Q: The target is a Streptomyces HTH hxlR-type domain-containing protein: MSGTPRREAEIYGAGTPAREAMERLAGRWTVLIAHALEDGPTRFNDLRHQLGVSAQVLARALRDLERDGLVARRLYPEVPVRVEYELTELGGTMCPVVREIRRWAEEVAPAIGEARETYDRNHRS

The starting antibody Fv, numbered sequentially along each chain, is: VH: EVKLEESGGGLVQPGGSMKLSCVASGFTFSSAIMNWVRQSPEKGLDWVAEINTKKNNYVTHYAESVKGRFTISRDDSKNSVYLQMNNLRPEDTGIYYCTPSWAHSFYWGQGTLVTVSA VL: DVVMTQTPLSLPVSLGDQASISCRSSQSLVDSEGNNYLHWFLQKPGQSPKLLIYKASNRFSGVPERFSGSGSGTDFTLKISRVEAEDLGVYFCSQSLYAPFTFGGGTKLEIK

The predicted pose of the binder on its target:
Amino acid sequence: MSGTPRREAEIYGAGTPAREAMERLAGRWTVLIAHALEDGPTRFNDLRHQLGVSAQVLARALRDLERDGLVARRLYPEVPVRVEYELTELGGTMCPVVREIRRWAEEVAPAIGEARETYDRNHRS
Amino acid sequence: EVKLEESGGGLVQPGGSMKLSCVASGFTFSSAIMNWVRQSPEKGLDWVAEINTKKNNYVTHYAESVKGRFTISRDDSKNSVYLQMNNLRPEDTGIYYCTPSWAHSFYWGQGTLVTVSA
Amino acid sequence: DVVMTQTPLSLPVSLGDQASISCRSSQSLVDSEGNNYLHWFLQKPGQSPKLLIYKASNRFSGVPERFSGSGSGTDFTLKISRVEAEDLGVYFCSQSLYAPFTFGGGTKLEIK
Repeated sequence: MSGTPRREAEIYGAGTPAREAMERLAGRWTVLIAHALEDGPTRFNDLRHQLGVSAQVLARALRDLERDGLVARRLYPEVPVRVEYELTELGGTMCPVVREIRRWAEEVAPAIGEARETYDRNHRS
Repeated sequence: EVKLEESGGGLVQPGGSMKLSCVASGFTFSSAIMNWVRQSPEKGLDWVAEINTKKNNYVTHYAESVKGRFTISRDDSKNSVYLQMNNLRPEDTGIYYCTPSWAHSFYWGQGTLVTVSA
Repeated sequence: DVVMTQTPLSLPVSLGDQASISCRSSQSLVDSEGNNYLHWFLQKPGQSPKLLIYKASNRFSGVPERFSGSGSGTDFTLKISRVEAEDLGVYFCSQSLYAPFTFGGGTKLEIK
């Protein structure tokens, strides 16, 4: 090491469950899905409309969360089949974190917008 | 950790009534569909009833064998789910468990015994 | 409702034997992503059920390696490679894909 002490890894190693959970939280749709499911089970089509995404995109996002044990699926044998999703015990532990992320985002959105405008103005050439 | 504590069972005569309670902790109770499941030597494990969340208007569903006699309810402020059982029959005898739908195999309380006998 | 059928209903074994329990469902329990929503649990005398295997093949935390699950779709198997006295009790399968969730009739593992 060229003059810097070797750091112990402060982030989880690749492929570990904790690393994968962090990467899942950073996923494009995770916070929005967790927020949509916070108050209870939600039908697939209602989630799709709330998020404004294609069925394929939502299905992939939900599959990833289901694989991580954060979301559970239920099927109701109706015509057509009704599919609902809910947070698991583990998935529910995201809710406080998701609420803090939302609160921060809402609080800083104007300042971020202003900073982006300033950057764009200064880099118009 | 998830904890489920059922209570209110006991001995009751056919045609009688009884109310079961379950207090839950270790998860966000108000976000979960809650269920009652019962176990008897004759019928094994069978699902009894579910109650949805406030978001879904507390909609309930019942096994055919208990429709019209049993009422599931919940109080989210107390993390509790209840089962009001009326017009009890000997075949309702069993150990009654509560569980969130996503955890039906993962977490079980001790259950509460209901015995319907003359 | 999805009907779950377990065989055998009773399985007498000697300690150290391998045991195999079958569970069949009236509907496929695999979703479009290949997940099997079939779970196994053990109920020892006087106790509530305890999870052994979730999603067909995954051992729950603290479950000995001698327990393994396999199968997909409608046919599932639980195997115990070397039965120990603590393994005696009733084994149940359950499905969580279709509402309402449903259970197999149970298999009693007992000593010959």

A: All structures and binding effects discussed here are computed, not measured.

Q: The first trial combines W to R at VH position 102, H to D at VH 104, V to Q at VL 30 and Y to I at VL 98. What happens?

A: Predicted affinity rises, and this becomes the parent for further replacements. VH R102 only grazes the surface where tryptophan lay against target E86, T88 and E89. VH D104, unlike the histidine, meets target T88 and hydrogen-bonds to E89's backbone despite their shared charge. VL I98 trades target L75 for P77, while VL 30 stays out of steady contact. No single replacement can take the credit.

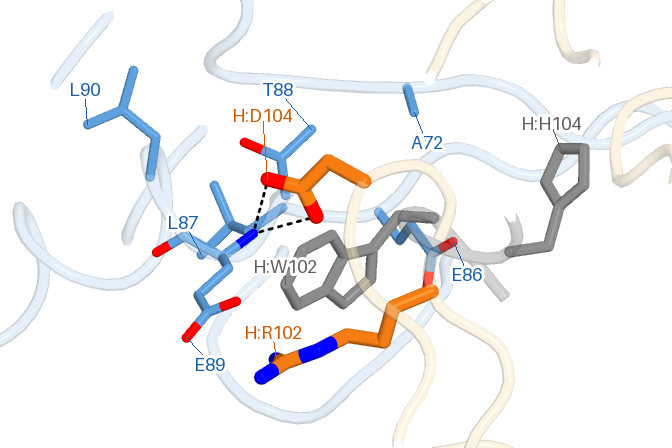
VH W to R at 102 and H to D at 104 near target E86, T88 and E89, with old side chains gray, new ones orange and target residues blue. Here and below, any dashes link polar atoms that lie close in one sampled model; the text goes by what most predictions agree on, which may be fewer bonds.

Q: What about S to D at VH position 101?

A: It is predicted to impair binding severely. The serine brushes target R74 and E86. Aspartate may be repelled by the latter, but the variant cannot be placed reliably enough to tell.

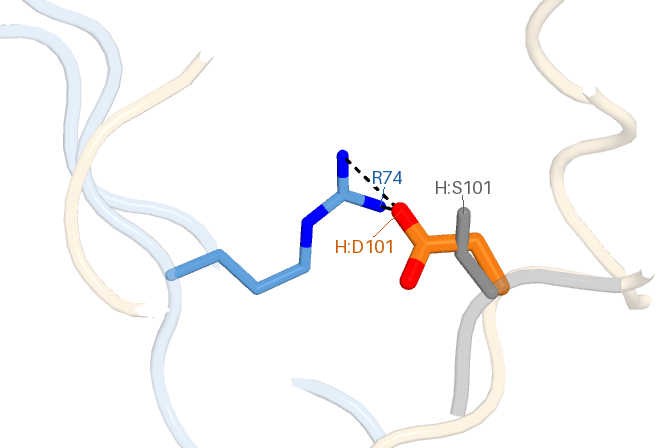
VH S to D at 101, beside target R74.

Q: And S to N at VH position 31?

A: Predicted affinity is essentially unchanged, so serine stays. Both residues touch target D39. Asparagine adds contact with target G40 and a hydrogen bond to E38's backbone, without evident benefit.

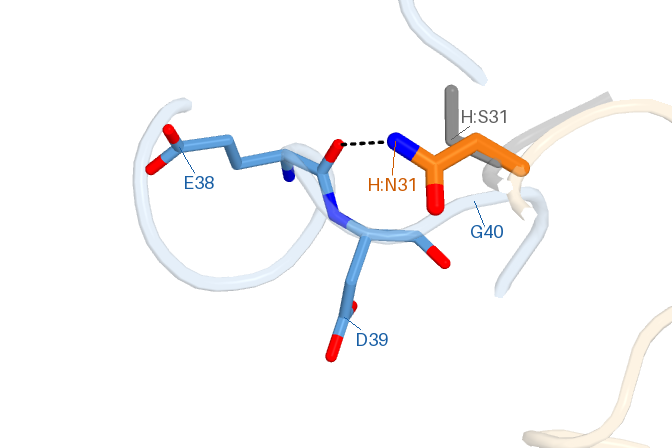
VH S to N at 31, with target E38, D39 and G40.

Q: How does E to F at VL position 33 fare?

A: It is a comparable predicted binder, and the parent stands. Glutamate forms a salt bridge with target R63 but sits near acidic E66; phenylalanine rests against both. Packing and reduced repulsion may offset the lost bridge.

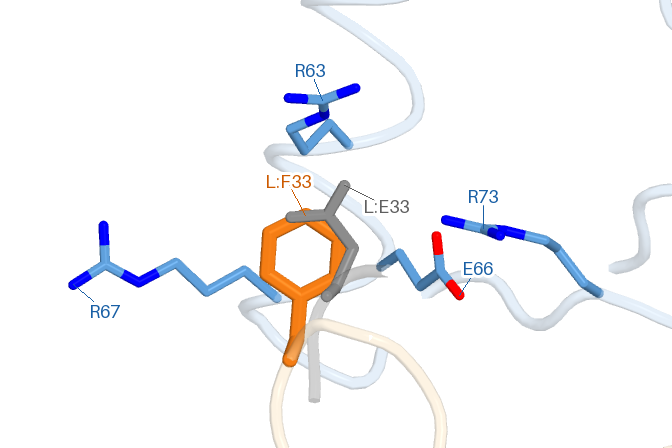
VL E to F at 33, with target R63 and E66.

Q: Suppose S to A at VH position 31 and S to T at VH 101 accompany E to K at VL 33 and Y to F at VL 37?

A: Predicted affinity falls, and the set is dropped. Lysine would put a positive charge beside target R63, the glutamate's former partner. The other original residues touch target D39, R74, E86 and A72, but without a dependable bound structure the cause remains open.

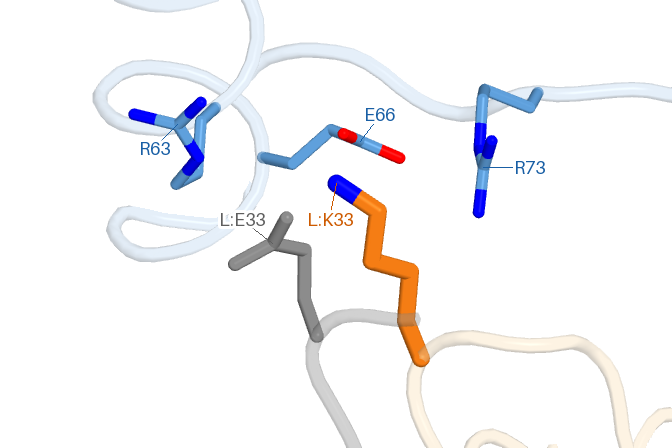
VL E to K at 33, near target R63, E66 and R73.

Q: What does K to V at VH position 55 do?

A: It gives a far poorer predicted binder, so lysine remains. Lysine hydrogen-bonds to target T42 and the backbone of A36. The variant's binding geometry is uncertain, but short, nonpolar valine has no side-chain donor for such bonds, a plausible explanation.

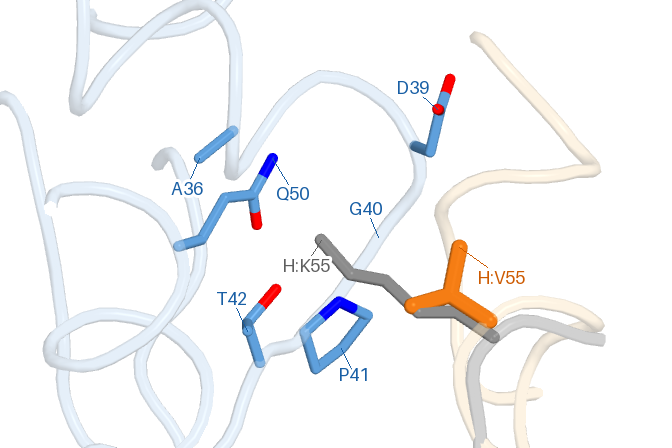
VH K to V at 55, overlaid on the parent's pose near target A36, D39 and T42.

Q: And N to V at VL position 35?

A: This is predicted to improve binding and is carried forward. Asparagine hardly reaches target E66, whereas valine nestles against it. Even glutamate has nonpolar carbons, which may suit this small hydrophobic neighbour.

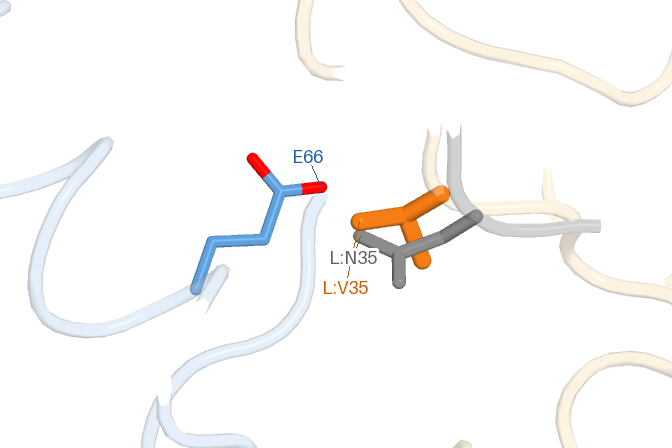
VL N to V at 35, beside target E66.

Q: What follows from D to S at VL position 31?

A: Predicted affinity rises, and serine joins the parent. Aspartate forms a salt bridge with target R73 but lies close to negatively charged E66. Serine instead hydrogen-bonds to that glutamate. Turning repulsion into a bond apparently outweighs losing the bridge and VL S32's hydrogen bond to target R73.

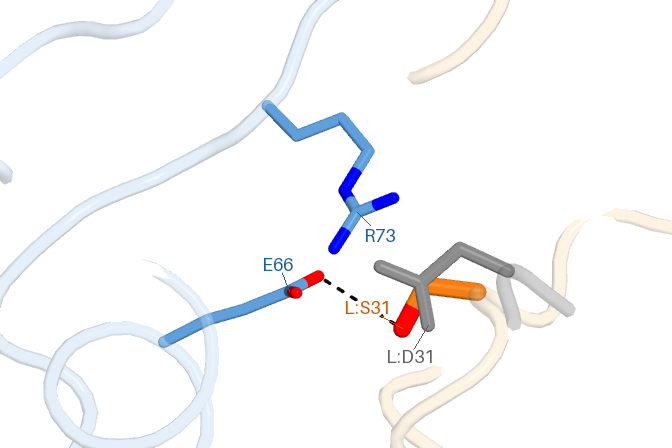
VL D to S at 31, with target E66 and R73.

Q: What if VL reverts from V to N at position 35 and from I to Y at 98?

A: The pair is predicted to impair binding and is discarded. Asparagine exchanges valine's packing against target E66 for a bond to its backbone. Isoleucine in this parent touches target L75 and P77, while tyrosine keeps only L75. Lost packing at either site could be responsible.

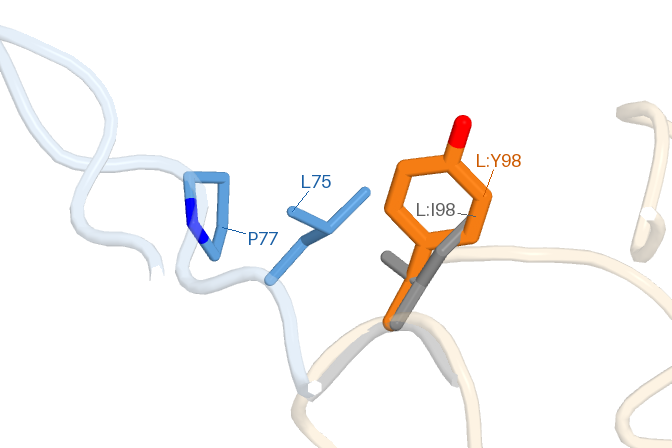
VL I to Y at 98, with target L75 and P77.

Q: How about I to L at VH position 33?

A: Predicted binding holds about level, and isoleucine stays. It sits against target P41, while leucine skims P41, R74 and Y76. Either hydrophobic shape seems acceptable.

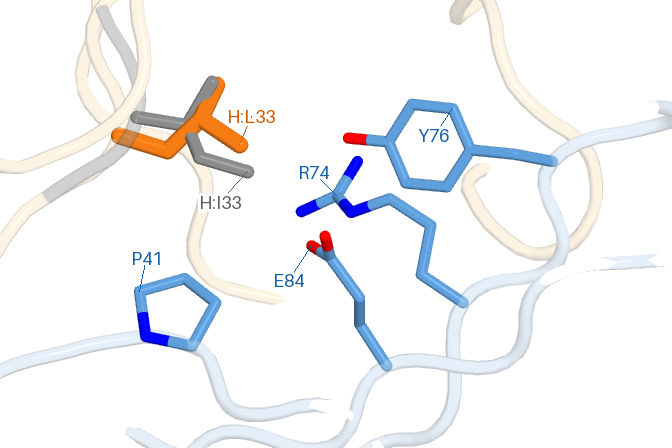
VH I to L at 33, among target P41, R74 and Y76.

Q: And F to Y at VL position 60?

A: Predicted affinity hardly moves, leaving the parent in place. Phenylalanine has no persistent target contact and tyrosine only grazes target E89, suggesting a peripheral position.

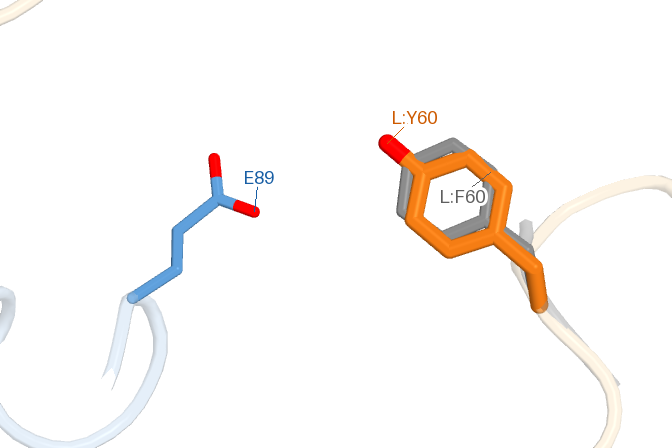
VL F to Y at 60, near target E89.

Q: What comes of S to Y at VH position 30, N to T at VH 56, D to R at VH 104 and L to W at VL 97?

A: The result is a poorer predicted binder and is not kept. VH Y30 turns a glancing contact with target D39 into a hydrogen bond, and VL W97 preserves leucine's contacts with target R73 and L75. However, VH T56 loses the bond to target P41's backbone, and VH R104 loses hold of target T88 and E89 despite its complementary charge. Those losses may dominate, though neither is tested alone.

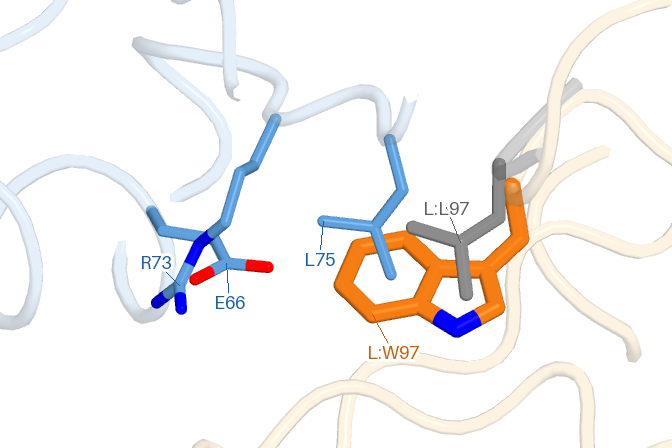
VL L to W at 97, with target R73 and L75.

Q: What about R to E at VH position 102, with S to G at VL 32, E to L at VL 33 and Y to K at VL 37?

A: Predicted affinity falls sharply, so the parent stands. No trustworthy complex emerges to show why. VH R102 and VL S32 touch the target only lightly, though glutamate at VH 102 might repel target E86 and E89. Also removed are VL E33's salt bridge to target R63 and VL Y37's hydrogen bonds to target E66 and the R73 backbone.

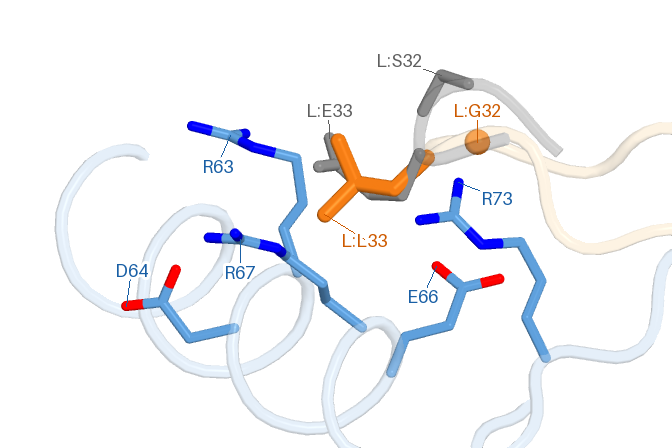
VL E to L at 33 and S to G at 32, overlaid on the parent's pose near target R63, E66 and R73.

Q: And A to Y at VH position 32 with S to I at VH 105?

A: Together they make a better predicted binder, and both are kept. Tyrosine packs against and hydrogen-bonds to target E89, where alanine had no steady contact. Isoleucine gives up serine's equivalent contacts with that residue. The larger ring may engage it better, but the two effects are not separated.

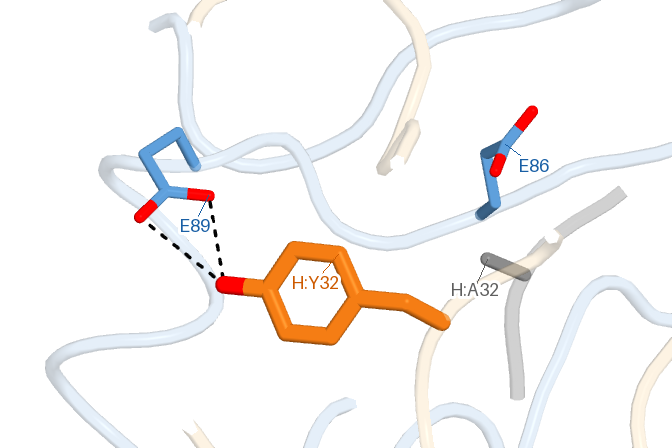
VH A to Y at 32, with target E86 and E89.

Q: Which design is best overall?

A: That last one, a far better predicted binder than the start, with a moderately confident modelled interface. It carries VH Y32, R102, D104 and I105, and VL Q30, S31, V35 and I98: VH: EVKLEESGGGLVQPGGSMKLSCVASGFTFSSYIMNWVRQSPEKGLDWVAEINTKKNNYVTHYAESVKGRFTISRDDSKNSVYLQMNNLRPEDTGIYYCTPSRADIFYWGQGTLVTVSA VL: DVVMTQTPLSLPVSLGDQASISCRSSQSLQSSEGVNYLHWFLQKPGQSPKLLIYKASNRFSGVPERFSGSGSGTDFTLKISRVEAEDLGVYFCSQSLIAPFTFGGGTKLEIK

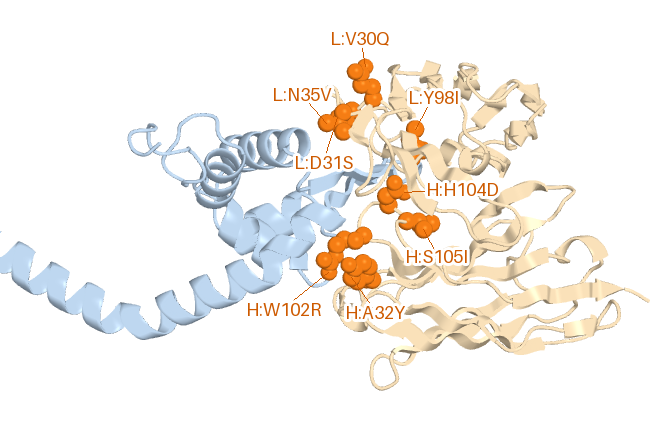
The final complex, with the target pale blue, the binder pale orange and side chains changed from the start as orange spheres.

Q: What does this target want from a binder?

A: The predictions favor neutral hydrogen-bonding groups and close packing around its glutamates: VL S31, V35 and Y37 at target E66, and aromatic VH Y32, F106 and Y107 at target E89. They favor keeping a long donor, VH K55, for target A36 and T42, with polar VH N56 and an aliphatic VH 33 at target P41. Nonpolar VL L97, I98 and A99 cover target L75 and Y76, supported by backbone hydrogen bonds.

The clearest things to avoid are aspartate at VH 101 and valine at VH 55, followed by an acid at VL 31. Combined trials also caution, less conclusively, against replacing VL Y37 or VH N56 and D104.